Student: A tryptophan sits in a loop at this site on the ricin B-type lectin domain of mouse polypeptide N-acetylgalactosaminyltransferase 17.

The target sequence is: AYGELRNNKAKDVCLDQGPLENHTAILYPCHGWGPQLARYTKEGFLHLGALGTTTLLPDTRCLVDNSKSRLPQLLDCDKVKSSLYKRWNFIQNGAIMNKGTGRCLEVENRGLAGIDLILRSCTGQRWAIK

The starting design, a 93-residue minibinder, is: SELERELAEATRRQRRLYERLRALEARRLPSEISLEEIAALAAEQREGVREMLELVERVYGSDPELRRRHVRYLEVMGEEFERRLEALEERAR

The two are predicted to dock like this:
């Protein structure tokens, strides 16, 4: 199954890949459309859908931690050479932790700069597909 | 802070607009799709996008790349919202 990916520290926003020209994910008001419809696969991949679809197909981009950026990357799965950087540990209502880096997908409250998506050392934040 | 409250409230309003659109889309029969509700939702969505654009400028003023991404996505989502309202009007008639 798939659905909106929500963090327990950020009400009313969902993980969102935006339009396909974007190469990083953001947080955006939840709308339930393709860019927010997350699917976690048995291989450990996280995919998001495209605008204008009701399903996540085809799965051409993966969420990636490249160990260098504080923001998760959206890259063609076949073009990511490191298999661990595109794989995540996730169970429902648990952390989303990168298998390659050990960093977690989290939200950070930046005060006046709003609420940002960030990759960092895990602090116990939890995510759920709804 | 006041800006954080404004952003949170605008985010909740935007989410409710998406929920209302999805509720209309889930109706099975043309007679269940109200043209009056479509018109109201269109007006509220235009106001909501304007509100969010103003807040994005204030919130992300010091981060031009993140600001541009949010502005662009608000435009994209506004266009998609309108396309879906047009489809609902066709179903209702």
């Amino acid at each position: 199954a798939y659905g909106e990916l929500r963090n327990n520290k950020a009400k009313d926003v969902c993980l969102d890949q935006g339009p396909l020209e974007n190469h990083t994910a953001i947080l955006y008001p939840c709308h339930g459309w393709g860019p927010q419809l997350a699917r976690y696969t048995k291989e450990g991949f996280l995919h998001l859908g495209a605008l204008g679809t009701t399903t996540l197909l085809p799965d051409t981009r993966c969420l990636v931690d490249n160990s260098k950026s504080r923001l998760p990357q959206l890259l063609d799965c076949d073009k990511v050479k490191s298999s661990l950087y595109k794989r995540w540990n996730f169970i429902q209502n648990g952390a989303i932790m990168n298998k390659g880096t050990g960093r977690c997908l989290e939200v950070e409250n930046r005060g006046l700069a709003g609420i940002d998506l960030i990759l960092r050392s895990c602090t116990g934040q939890r995510w759920a597909i709804k | 802070s006041e800006l954080e409250r404004e952003l949170a409230e605008a985010t909740r309003r935007q989410r409710r607009l998406y929920e209302r659109l999805r509720a209309l889309e889930a109706r099975r029969l043309p007679s269940e799709i109200s043209l009056e509700e479509i018109a109201a939702l269109a007006a509220e969505q235009r106001e909501g996008v304007r509100e969010m654009l103003e807040l994005v400028e204030r919130v992300y003023g010091s981060d031009p790349e993140l600001r541009r991404r949010h502005v662009r996505y608000l435009e994209v989502m506004g266009e998609e919202f309108e396309r879906r309202l047009e489809a609902l009007e066709e179903r209702a008639r």

How does the binder meet that tryptophan?

Tutor: It surrounds target W33 with Y18 and L21 from helix 1 and M77, E80, F81 and R84 from helix 3. These structures, and every shift in binding we discuss, are predictions rather than measurements. Each candidate makes one change to the parent sequence, meaning the best binder so far.

Student: If the parent sequence acquires Y18→F, which way does binding move?

Tutor: Downward, most likely. Phenylalanine lies against target H31 and W33 just as tyrosine does. The missing hydroxyl seems to matter, though these contacts don't show why.

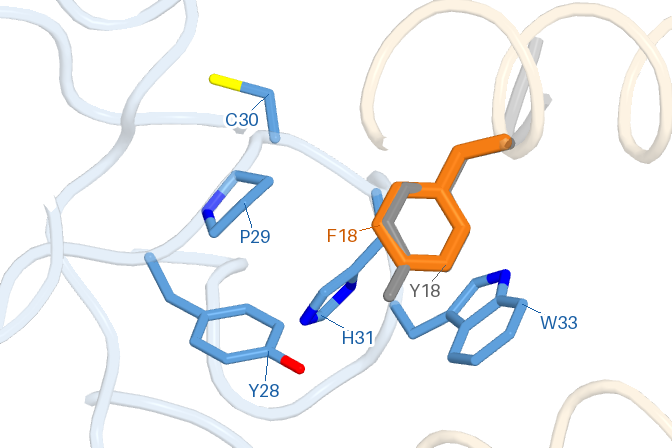
Y18→F beside target Y28, H31 and W33, with the old side chain gray, the new one orange and target residues blue. These views use one predicted model apiece and draw its polar contacts as dashes; the discussion ignores those that don't recur across predictions.

Student: Would you expect R22→K to loosen the binder's hold?

Tutor: No, it is predicted to tighten it. Arginine on helix 1 only grazes target E4, H31, G32 and W33, whereas lysine forms a hydrogen bond to the H31 backbone, perhaps because its compact amino group fits there more easily. Binder Y18 also gains contact with target Y28, while binder F81 leaves target W33. K22 joins the parent sequence.

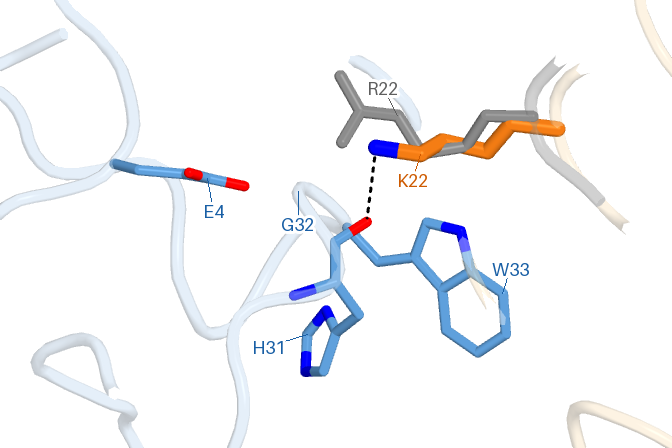
R22→K near target E4, H31, G32 and W33.

Student: Is E80→M expected to enhance or reduce affinity?

Tutor: It is expected to reduce it sharply. The glutamate on helix 3 rests against target W33 and L51. Methionine might seem a natural partner for those nonpolar side chains, yet this candidate cannot be placed reliably on the target.

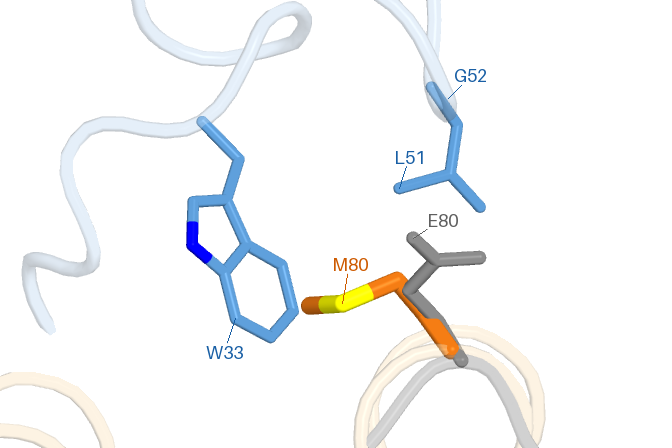
E80→M laid onto the parent's pose, near target W33 and L51.

Student: Is binding impaired by L74→F?

Tutor: Yes, severely, in the prediction. The leucine on helix 3 sits against target Y28, and with phenylalanine no convincing complex emerges. A larger, rigid ring may not fit that space.

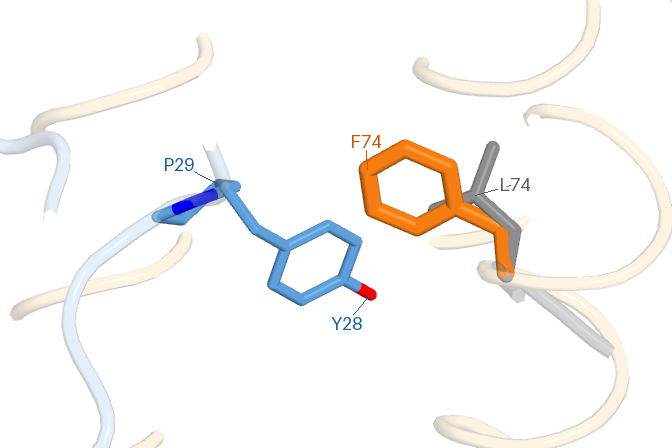
L74→F laid onto the parent's pose, beside target Y28 and P29.

Student: Does the R84→G candidate outperform the parent sequence?

Tutor: No, it is predicted to bind far worse. The arginine on helix 3 lies against target W33, and the glycine version has no dependable placement. Glycine removes that side chain and tends to weaken helices, so either effect could contribute.

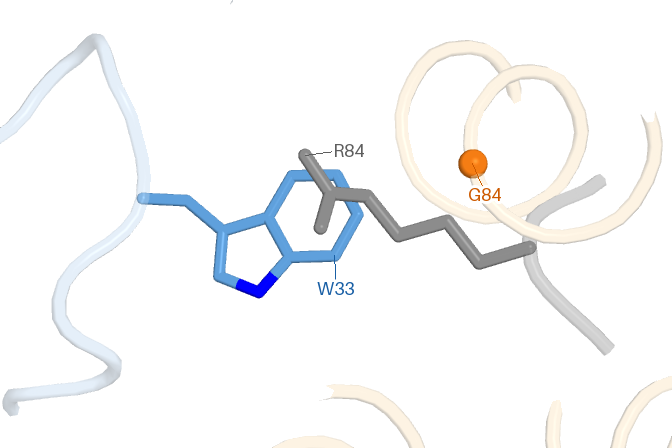
R84→G beside target W33.

Student: Would you expect V76→F to destabilise the complex?

Tutor: Yes, it is likely much less stable. Valine on helix 3 scarcely reaches target L51, and phenylalanine makes full contact. However, binder M77 loses that same leucine, and binder R69 and R72 lose their packing against target T24 and P19 respectively. The ring may win its contact by disturbing the rest of the helix's fit.

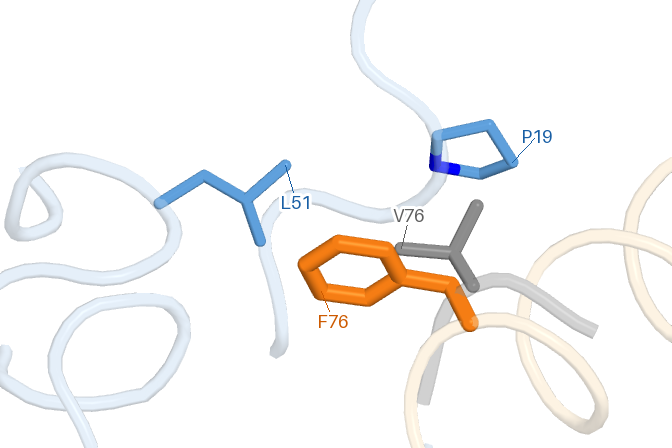
V76→F with target P19 and L51.

Student: Suppose the parent sequence acquires E4→Y. Where does binding go?

Tutor: Steeply downward, most likely. Binder E4, early in helix 1, hydrogen-bonds to target N109 and touches target A113. With tyrosine, the bound arrangement is uncertain. A bulky ring may be unable to reproduce the carboxylate's polar contact.

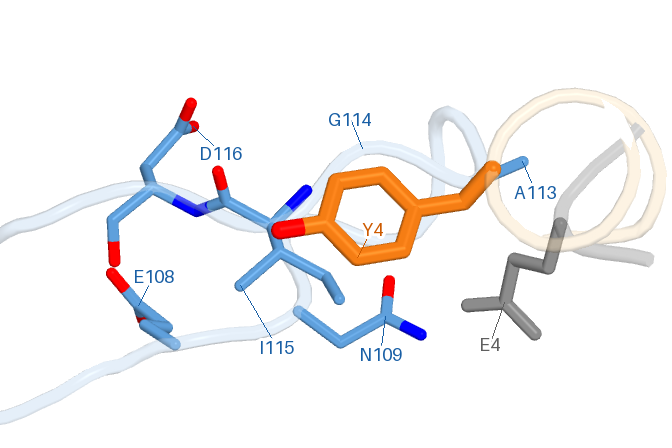
E4→Y laid onto the parent's pose, near target N109 and A113.

Student: Would E80→A loosen the hold?

Tutor: Yes, the modelled hold is far looser. Alanine suits helices, but probably lacks the reach that brings glutamate to target W33 and L51. There is no trustworthy complex in which to check that.

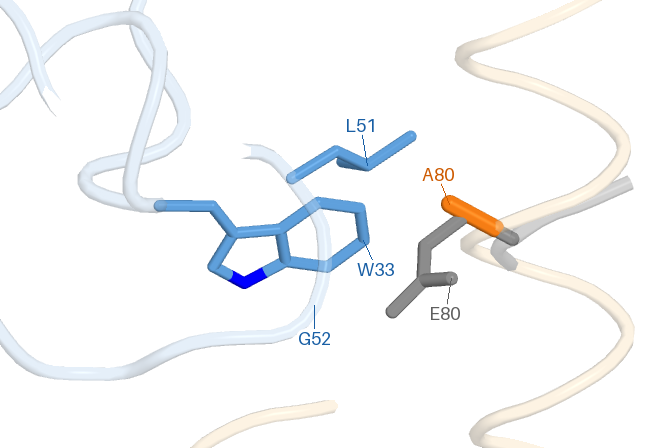
E80→A superposed on the parent's pose, with target W33 and L51.

Student: Should R84→L raise or lower affinity?

Tutor: It is expected to lower it greatly, leaving no well-defined binding position. Leucine is good at forming helices, so glycine's flexibility is unlikely to be the whole story here. Target W33 may prefer arginine's long chain and flat, positive tip, a common partner for aromatic rings.

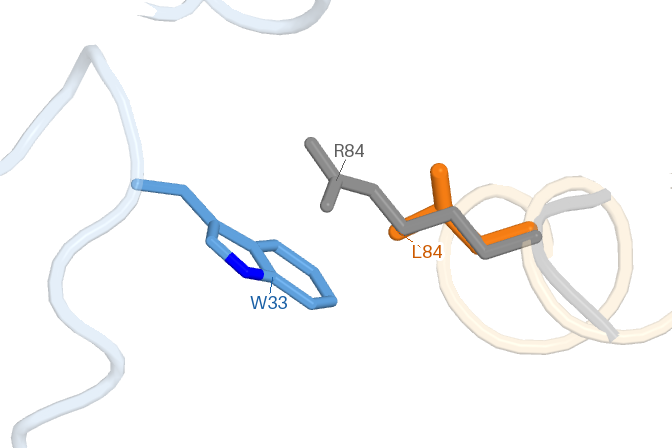
R84→L superposed on the parent's pose, beside target W33.

Student: Does Y73→H impair binding?

Tutor: Yes, predicted binding is badly impaired. This tyrosine on helix 3 hydrogen-bonds to target D16 and nestles among target G18, P19, I26 and Y28. Histidine yields no reliable complex. Its smaller, more polar ring probably cannot both fill the space and reach the aspartate.

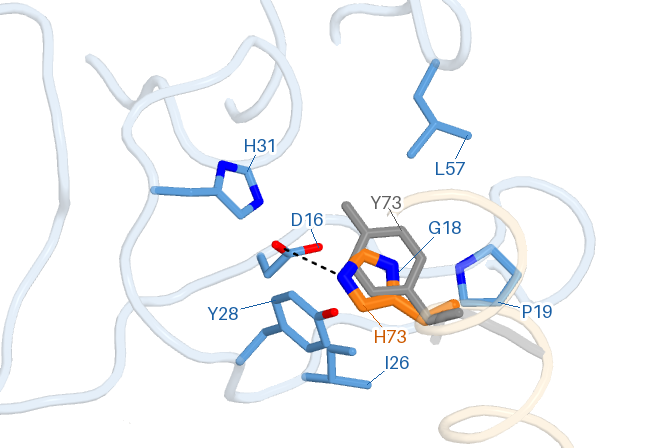
Y73→H among target D16, G18, P19, I26 and Y28.

Student: Does the Y73→F candidate bind better than the parent sequence?

Tutor: No, it is computed to fall far short, and its placement is unresolved. Phenylalanine keeps the ring and drops only the hydroxyl, which suggests that the hydrogen bond to target D16 is central to this position.

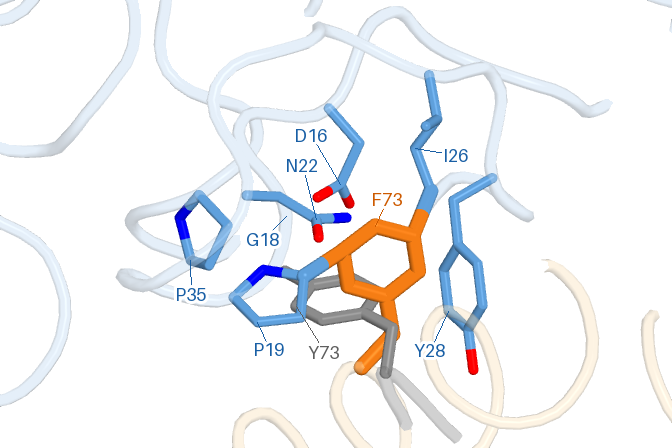
Y73→F with target D16, P19, I26 and Y28.

Student: Would R84→F make the complex less stable?

Tutor: Yes, far less stable, by prediction. The binder adopts a different pose, in which phenylalanine meets target L51, T54 and L56 instead of arginine's partner, W33. New hydrophobic contacts need not make up for losing the original arrangement.

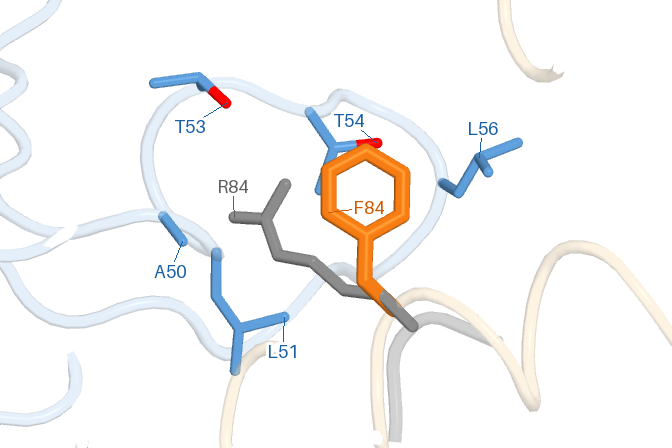
R84→F near target L51, T54 and L56, with the parent binder laid onto the new pose.

Student: With Y73→I in the parent sequence, which direction would binding take?

Tutor: Far downward, most likely, with no clear way of docking. Isoleucine has neither the hydroxyl for target D16 nor a flat ring to lie among target P19, I26 and Y28. Hydrophobicity alone seems insufficient.

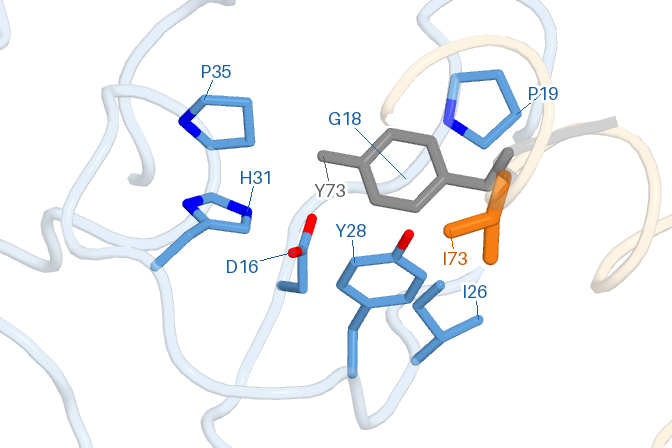
Y73→I laid onto the parent's pose, among target D16, P19, I26 and Y28.

Student: Would you expect E80→F to weaken the grip?

Tutor: Yes, the predicted grip is much weaker. Like methionine and alanine, phenylalanine gives no credible complex. Since small, flexible and aromatic nonpolar replacements all suffer, glutamate's charge or polarity may matter, although its contacts with target W33 and L51 don't explain how.

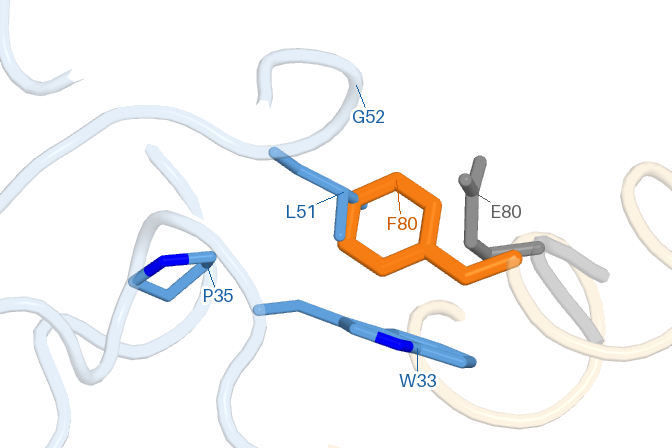
E80→F laid onto the parent's pose, near target W33, P35 and L51.

Student: Is T11→N expected to be affinity-enhancing or affinity-reducing?

Tutor: Expected to be enhancing. Threonine on helix 1 touches target D12 and P29, while asparagine keeps P29 and exchanges D12 for V13. Binder R12 now meets target D12, and binder M52 on helix 2 meets target P29, although binder R69 and R72 lose packing against target T24 and P19. The gain may come from a small resettling across the interface. The parent sequence now carries N11 along with K22.

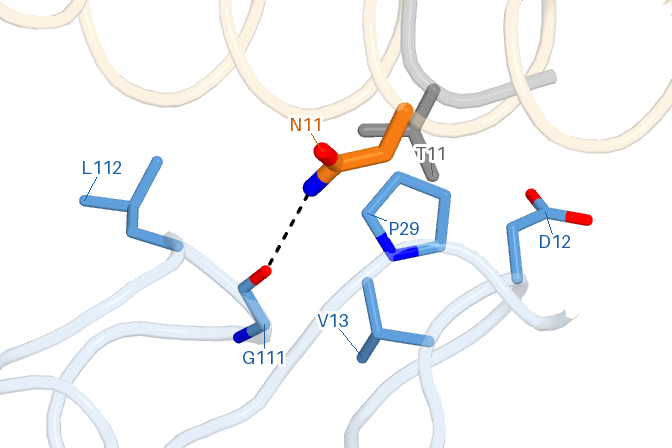
T11→N beside target D12, V13 and P29.

Student: Is binding impaired by H70→R?

Tutor: No, it is predicted to be roughly preserved. Histidine on helix 3 touches target I26. Arginine keeps that contact and adds a hydrogen bond to the backbone of target G114, but binder M52 loses target P29. Gain and loss may cancel, and the parent sequence keeps H70.

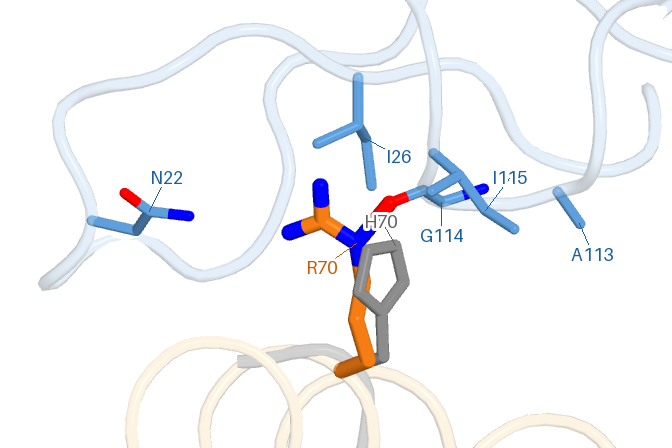
H70→R near target I26 and G114.

Student: Does the H70→T candidate outperform the parent sequence?

Tutor: No, their predicted binding is about alike. Threonine gives up target I26 and finds no consistent partner, so that contact appears to contribute little. This change is not carried forward either.

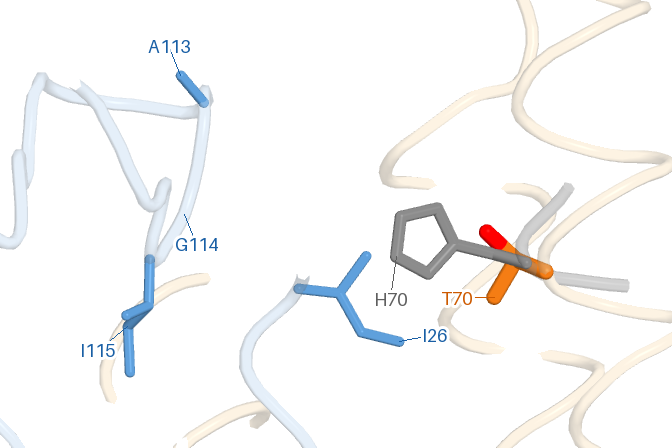
H70→T with target I26, G114 and I115.

Student: Would you expect R72→K to destabilise the complex?

Tutor: Yes, it is likely destabilised. Arginine on helix 3 forms a salt bridge with target E21, whereas lysine only brushes target P19 and E21. The charge is the same, so arginine's reach and broad hydrogen-bonding tip probably make the difference.

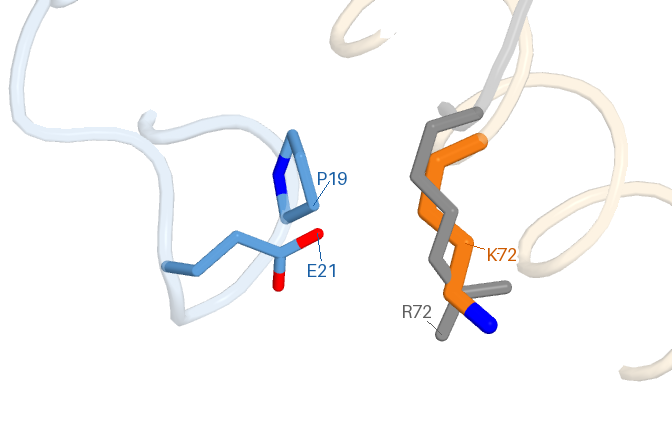
R72→K beside target P19 and E21.

Student: If the parent sequence acquires Y18→I, which way does binding move?

Tutor: Sharply downward, most likely. In the current parent sequence, Y18 lies against target Y28, H31 and W33 and also hydrogen-bonds to Y28. The isoleucine candidate cannot be positioned with confidence. Phenylalanine's milder setback, though in an earlier parent, suggests that both ring and hydroxyl contribute.

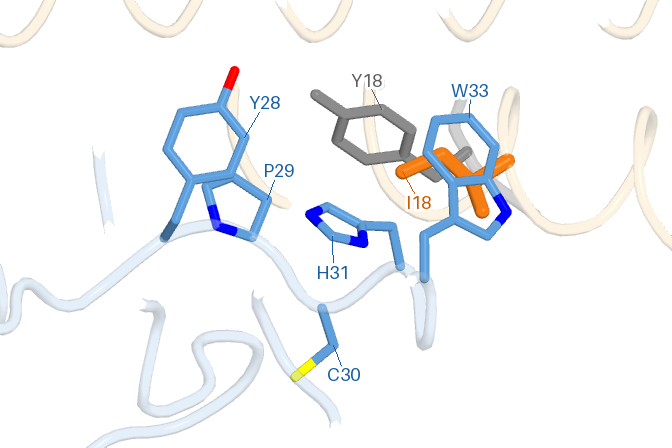
Y18→I near target Y28, H31 and W33.

Student: Which design comes out best overall?

Tutor: The one combining R22→K and T11→N, which has a confidently modelled interface and is predicted to bind better than the start.

Its sequence is: SELERELAEANRRQRRLYERLKALEARRLPSEISLEEIAALAAEQREGVREMLELVERVYGSDPELRRRHVRYLEVMGEEFERRLEALEERAR

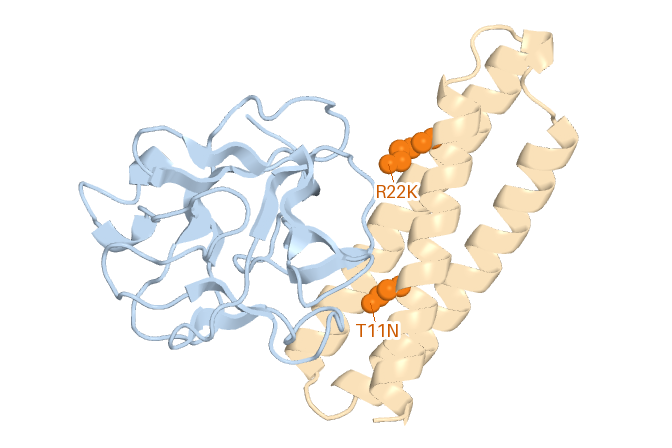
The whole final complex, with the target pale blue, the binder pale orange and the side chains from T11→N and R22→K as orange spheres.

Student: So what does this target want from a binder?

Tutor: The predictions favor an interface carried by helices 1 and 3, with tyrosine at binder position 73 to reach target D16 and at position 18 against target Y28, H31 and W33. Beside target W33, they favor glutamate at binder position 80 and arginine at 84. Binder position 72 does better with arginine for target E21, and positions 74 and 76 with modest aliphatic side chains. Binder E4 is worth keeping too.

They also prefer asparagine at binder position 11 and lysine at 22, although neither K22 nor E4 is among the binder's main contacts in the final model. Binder position 70 tolerates both arginine and threonine. What they discourage is stripping the tyrosine hydroxyls, crowding positions 74 and 76 with phenylalanine, and making positions 80 and 84 nonpolar just because they face a tryptophan.